# Antibody replacements at the surface of a YwbE family protein

The target is a small bacterial protein of the YwbE family, and the binder is an antibody Fv.

Target sequence: MDGTKRADIEPGKKVKVVQKQDQPSGKLTEGVVKDILTNSKSHHHGIKVRLESGIVGRVKEIEN

Starting Fv: VH: QVQLVQSGAEMKKPGASVKVSCKASGYTFTAASIHWVRQAPGQGLEWMGWIQTLDGKTNYAQKFQDWVTMTRDTSINTAYMELRLRSDDTAVYYCARTDPYPDQTIFEDWGQGTLVTVSS VL: DIQMTQSPSFLSASVGDRVTITCRASQGINNYLAWYQQKPGKAPKLLIYAASTLQRGVPSRFGGSGSGTEFTLTISSLQPEDFATYYCQQSYDEPLTFGPGTKVEIK

Predicted starting complex, target first:
């Protein structure tokens, strides 16, 4: 799943995100979702989350 | 300064295809997506879909799903929209850029538009 | 799909008038609404996003308000250069949709 739909994401899911500084390169950072920051039903760049590590990014991959 | 420069006007017949180009400058091309929006003469704006320029992923409005193909060439910072034309596809076709970080999907920068005229 | 409507479809006003344009969504979209200005022969220009946030470089006579399903664009003192068609656009869910437009003419 590509992380563009808010309904596919919940706290505790393992994800890969793109941080703001990594948007040009597409570098992925792994983590576990703590908070869902995007309030729209979808976002074409991915739902913005905060990971348990404190990292904020847009979800590009969802484990499972 | 962000610029999106589109290819020139086209005159086509129903059944032909058109490929409109959108050359980007003034930002990192892979850092943002390109959307395509069209406007029939005297009508409103109609969203067609987007392409993620980094990886080439696309999402098309259902109306265009079997008719449009969006591509890009990152070596020349150019997005393309190819449409298999029907008689009601006369419109100005715009490319527009979105920044990935704001939660709002907004079209901050637009190309100048490409008139595609479909005549029998 | 989220349908967007606008009222009025057309209005005529004098320089200096206060103008209000309404946009309505068929379901709640929180504040995921933008306003665009389009002059004849030109691409749309972003005026307002997040319902009420003024885009950089846009004159302060433009203002936006609303949330949920009902939104307004206000021009506090209409200027001759404000002759244009105005569109709202939601970004709450795909497909992204625009209102049908409001044409503003200056007397």

The site includes the stretch around K20 and Q23, a polar loop from N39 to H45, and strand residues K48, V56, G57 and R58. Binder residues carry H: or L: for the heavy or light chain, numbered sequentially along each. Unprefixed residues belong to the target, so H44 is a target histidine.

At the start, heavy-chain residues surround H44 and H45, CDR-H3 reaches K20, K48 and R58, and the light chain meets N39 through S42. All structures and binding changes here are computed by a model, not measured.

## L:S91R + L:Y92T

Predicted affinity decreases relative to the starting design. In CDR-L3, L:S91 only grazes S40 and S42, while L:Y92 rests against S40 and K41 and forms backbone hydrogen bonds with K41 and S42. The mutant cannot be placed reliably on the target. A bulky cation near K41 or the loss of the ring could be responsible.

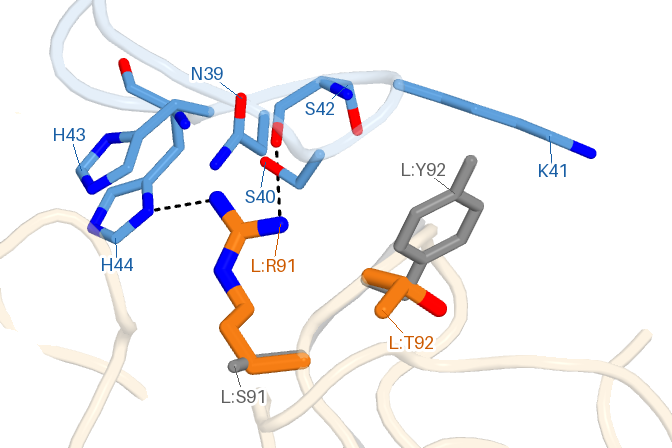
L:S91R + L:Y92T beside target residues N39 through H44, with old side chains gray, new ones orange and the target blue. Each close-up shows one of several predicted models, with close polar atoms joined by dashes; the description keeps to bonds found in a majority of the models.

## L:Y32N

This mutant scores above the starting design. The CDR-L1 tyrosine lies against N39 and S40 and hydrogen-bonds to their backbone. Asparagine keeps the S40 contact and bonds to N39, and neighboring L:N31 gains a hydrogen bond to N39 too. A compact amide, both donor and acceptor, probably suits this polar loop better than a large ring. The mutant becomes the running best.

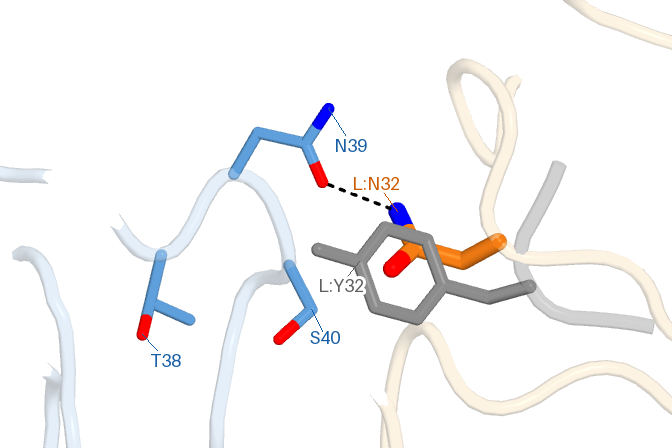
L:Y32N near target residues T38, N39 and S40.

## H:T105S + L:D93L

Predicted affinity decreases sharply, and the running best stands. Before the change, H:T105 in CDR-H3 sits against H44, and L:D93 in CDR-L3 forms a salt bridge with K41 and a hydrogen bond to S42. The pair removes a methyl group from one and the charge from the other. No dependable pose emerges, so the contacts cannot apportion the loss.

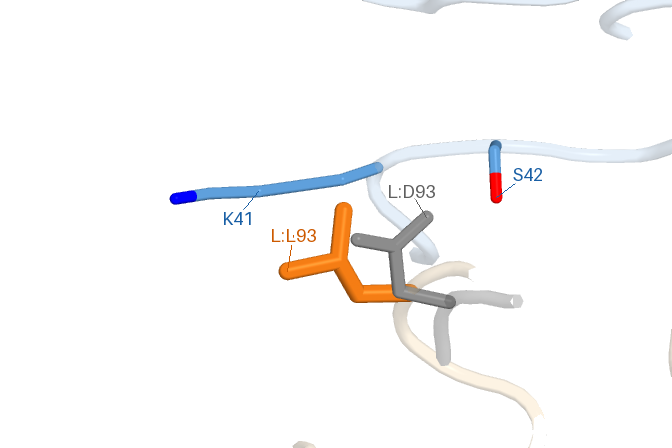
L:D93L with target residues K41 and S42.

## H:D99E + H:D103Q

The mutant scores below the running best. In CDR-H3, H:99 only brushes H45 with either acid. H:D103, which paired with R58 at the start, now has a salt bridge to K48, and glutamine trades it for faint contacts nearby. The lost charge is one candidate cause, but the longer H:E99 could equally disturb the loop.

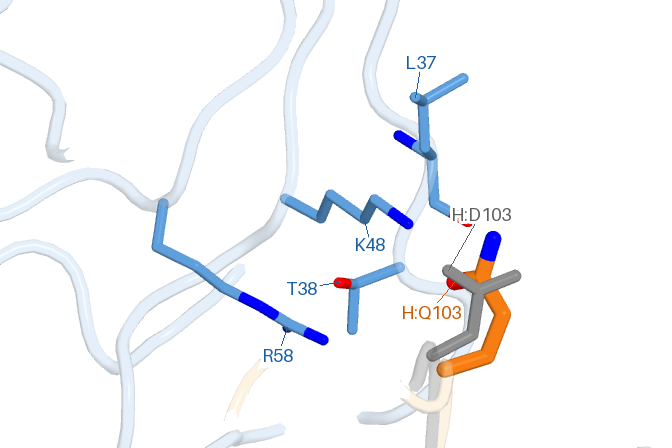
H:D103Q among target residues L37, T38, K48 and R58.

## H:Y101R + L:D93A

Predicted affinity decreases, so neither replacement is kept. H:Y101 lies against K20 and K48, with its backbone bonded to K48; arginine retains only the K20 contact. L:A93 still touches K41 but loses the salt bridge and the bond to S42. Both replacements make the binder more positive opposite lysines, which may be unfavorable.

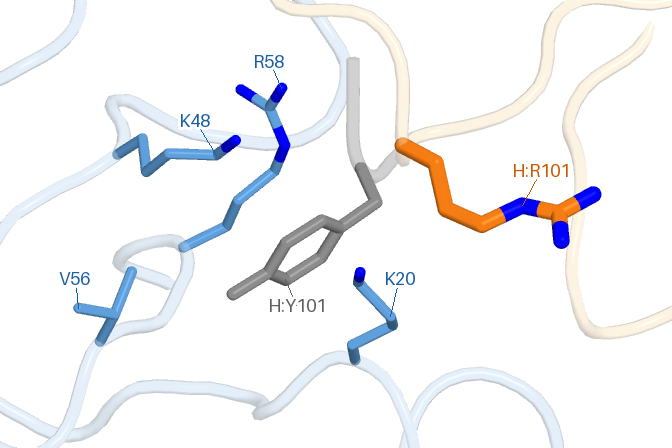
H:Y101R facing target residues K20, K48, V56 and R58.

## H:S33D + H:P102A

This pair scores above the running best and takes its place. In CDR-H1, aspartate keeps the serine's hydrogen bonds to H44 and H45 and adds close contact with H45. A carboxylate is a good acceptor for histidine NH groups, which may help. H:A102 preserves the proline's backbone bond to R58.

Elsewhere, H:Q52 settles against both histidines and L:N32 bonds to the N39 backbone, while CDR-H1 loses contacts with Q23 and P24. Neither replacement can be credited alone.

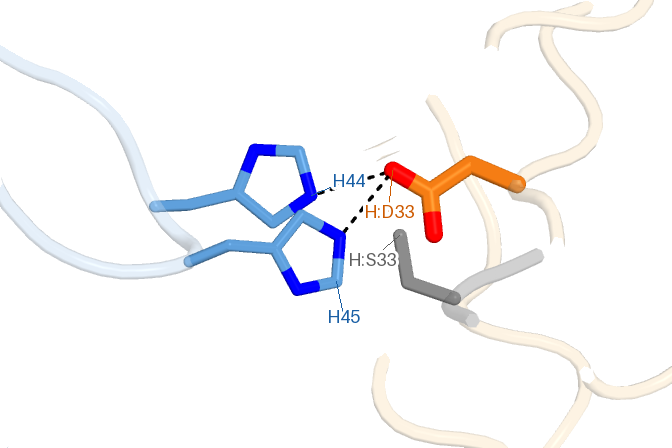
H:S33D next to target residues H44 and H45.

## H:Y101R + L:Y92F

The mutant scores below the running best. Here H:Y101 touches Q19, K20, Q23, K48 and R58, whereas arginine holds no stable contact, and H:P100 loses its backbone bond to R58. L:F92 reproduces the tyrosine's contacts with S40 and K41. Suspicion therefore falls on the arginine, which this basic patch probably repels.

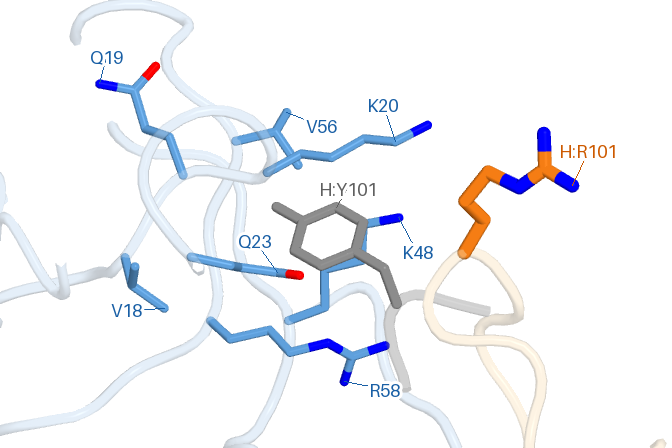
H:Y101R with surrounding target residues including K20, Q23, K48 and R58.

## H:Q52Y + H:P100Y

Predicted affinity increases, and both tyrosines are carried forward. In CDR-H2, H:Y52 gives up the glutamine's H44 contact, stays against H45 and hydrogen-bonds to Q23. H:Y100 keeps the proline's H45 contact and backbone bond to R58, and now also leans on Q23 and R58. H:T30 gains a backbone bond to Q23, and H:Y101 leaves Q23 while bonding to the G57 backbone. The rings plausibly fill space around Q23 and H45, though their separate shares are unknown.

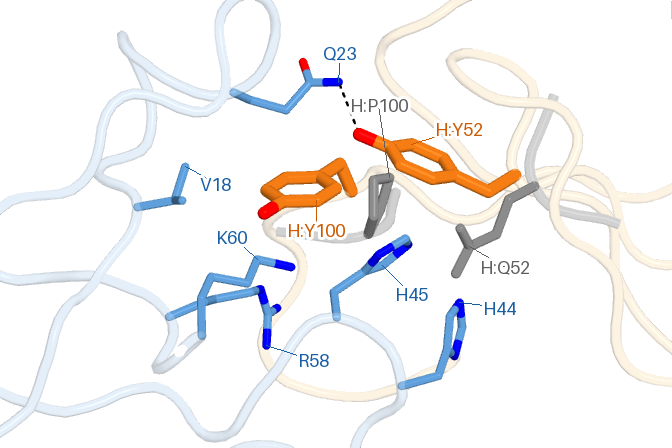
H:Q52Y + H:P100Y near target residues Q23, H44, H45 and R58.

## L:D93V

Predicted affinity is essentially unchanged, and aspartate stays. Valine touches K41 without the salt bridge or the S42 hydrogen bond. These polar interactions apparently add little, perhaps because water competes for them. That weakens lost charge as the explanation for the earlier mutants carrying L:D93L or L:D93A.

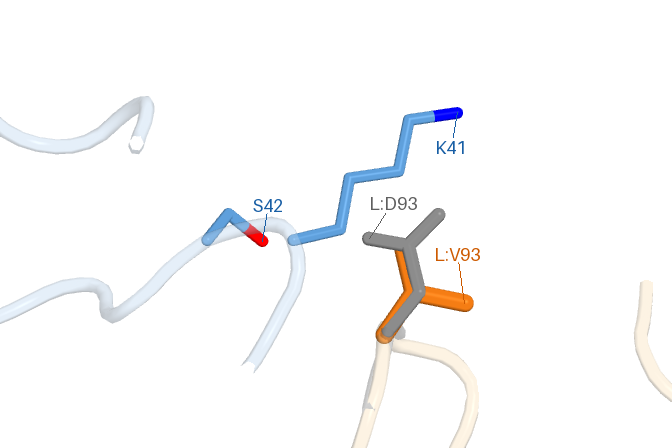
L:D93V beside target residues K41 and S42.

## H:T30M

The mutant scores about level with the running best and is not kept. This CDR-H1 position bonds to Q23 through its backbone, which methionine does equally well. H:Y101 loses its bond to G57 at no evident cost.

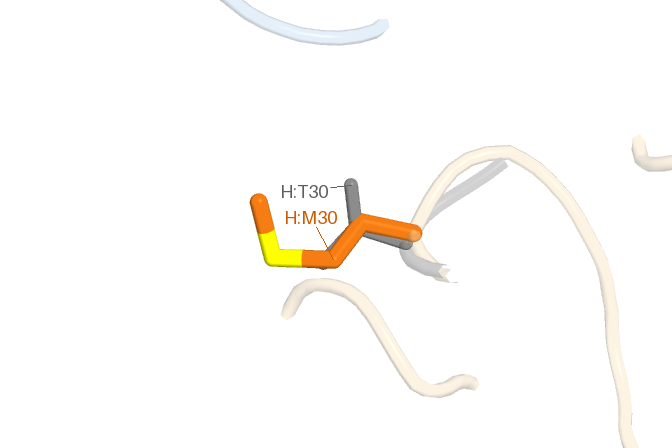
H:T30M, with no target residue close enough to be drawn.

## H:D33T

Predicted affinity decreases steeply. Threonine still hydrogen-bonds to both histidines, but its close contact shifts from H45 to H44. In CDR-H3, H:Y100 loses its backbone bond to R58 and H:Y101 lets go of K48. This single replacement shows that the aspartate matters in the model, possibly because its charge and shape hold the histidine loop in register with CDR-H3. The running best retains it.

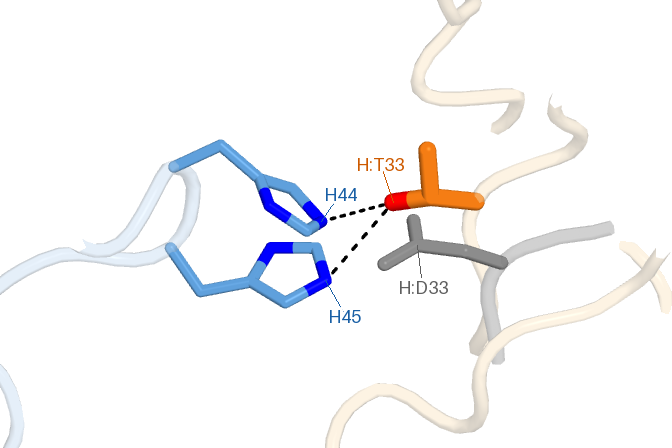
H:D33T against target residues H44 and H45.

## H:D103A

Predicted affinity holds about steady, and the running best is unchanged. Alanine loses the K48 salt bridge and only skims H43, K48 and R58. The bridge thus looks dispensable here, suggesting that the decrease with H:D99E + H:D103Q involved more than its removal.

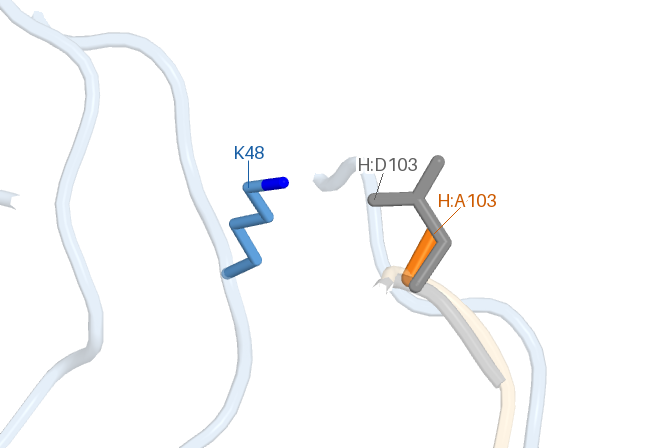
H:D103A near target residue K48.

## H:D33E + H:A102G

This mutant scores far below the running best. Glutamate keeps the charge and the histidine hydrogen bonds but, like threonine, presses on H44 instead of H45. H:G102 keeps the backbone bond to R58, and H:Y101 swaps its bond to G57 for one to the K20 backbone. The longer acid may fit poorly, or glycine may loosen CDR-H3.

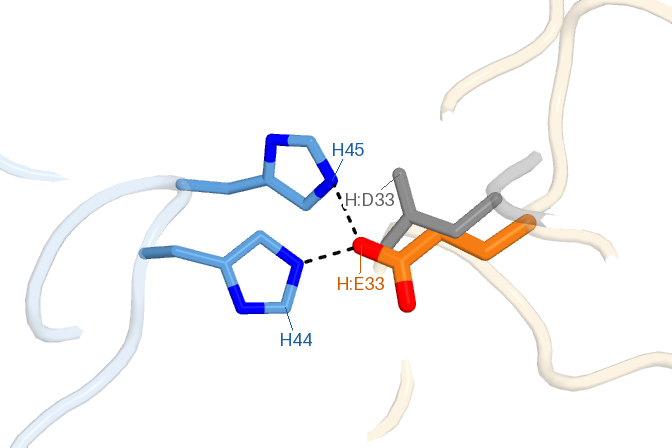
H:D33E alongside target residues H44 and H45.

## H:T30I + L:Y92I

Predicted affinity decreases by a wide margin. Both isoleucines keep their predecessors' contacts, H:I30 with Q23 and L:I92 with S40 and K41. The bonds from H:Y101 to G57 and from L:N32 to the N39 backbone disappear, which hardly explains so large a drop. Since H:30 tolerates methionine, losing the L:92 ring is the likelier cause, though this is unproven.

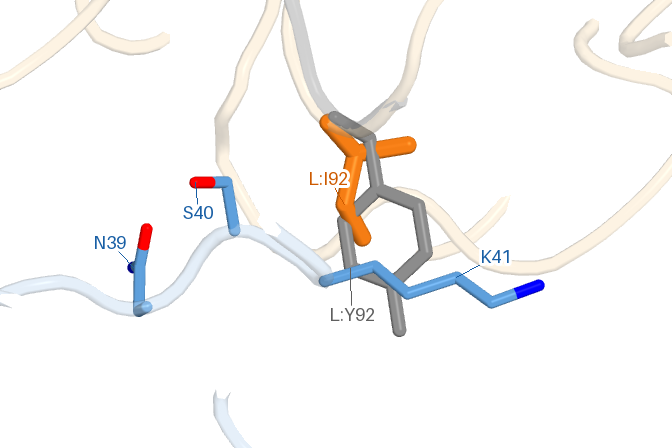
L:Y92I beside target residues N39, S40 and K41.

## H:Y100W + H:Y101F

The mutant scores above the running best and replaces it. H:W100 keeps the tyrosine's contacts with Q23, H45 and R58 and extends to V18, Q19 and K20. H:F101 lacks the hydroxyl and the hydrogen bonds to the V56 and G57 backbone, but lies against those residues and R58 while keeping K20 and K48. Together the rings probably bury more nonpolar surface, including the hydrocarbon stems of lysine and arginine.

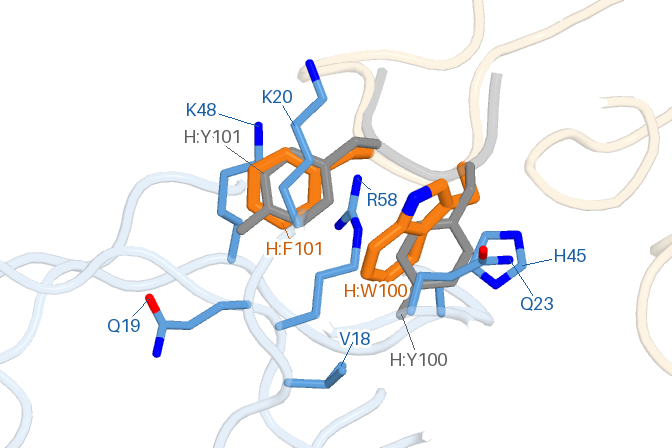
H:Y100W + H:Y101F among target residues V18, Q19, K20, Q23, H45, K48 and R58.

## The overall best design

The final Fv carries H:S33D + H:Q52Y + H:P100W + H:Y101F + H:P102A + L:Y32N. Its predicted affinity is far above that of the start, and its interface is modelled with confidence.

Final Fv: VH: QVQLVQSGAEMKKPGASVKVSCKASGYTFTAADIHWVRQAPGQGLEWMGWIYTLDGKTNYAQKFQDWVTMTRDTSINTAYMELRLRSDDTAVYYCARTDWFADQTIFEDWGQGTLVTVSS VL: DIQMTQSPSFLSASVGDRVTITCRASQGINNNLAWYQQKPGKAPKLLIYAASTLQRGVPSRFGGSGSGTEFTLTISSLQPEDFATYYCQQSYDEPLTFGPGTKVEIK

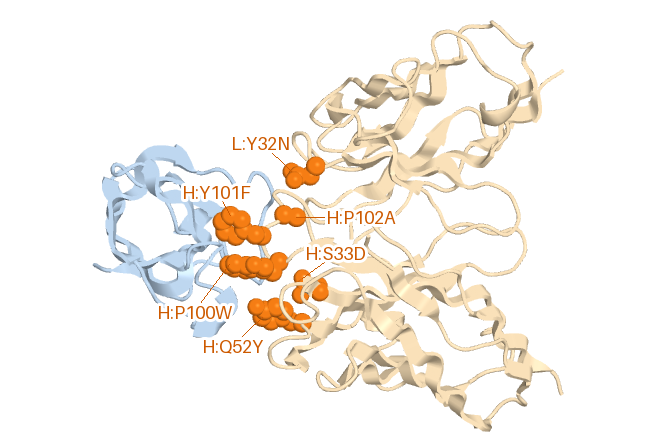
The final complex, with the target pale blue, the binder pale orange and side chains that differ from the start as orange spheres.

## What this target wants from a binder

The predictions favor aspartate at H:33 against H44 and H45, flanked by H:W50 and H:Y52. They favor large aromatics at H:100 and H:101 across the surface from V18 and K20 to R58, with CDR-H3 backbone bonds to K48 and R58. On the light chain, they favor asparagine at L:32 facing N39 and, less certainly, a ring at L:92 against S40 and K41.

H:30 accepts methionine, and the salt bridges from L:93 and H:103 can each go with little predicted effect. The clearest replacement to avoid is threonine at H:33. Glutamate there, arginine at H:101 and nonaromatic residues at L:92 also look unfavorable, although each appears only alongside another replacement.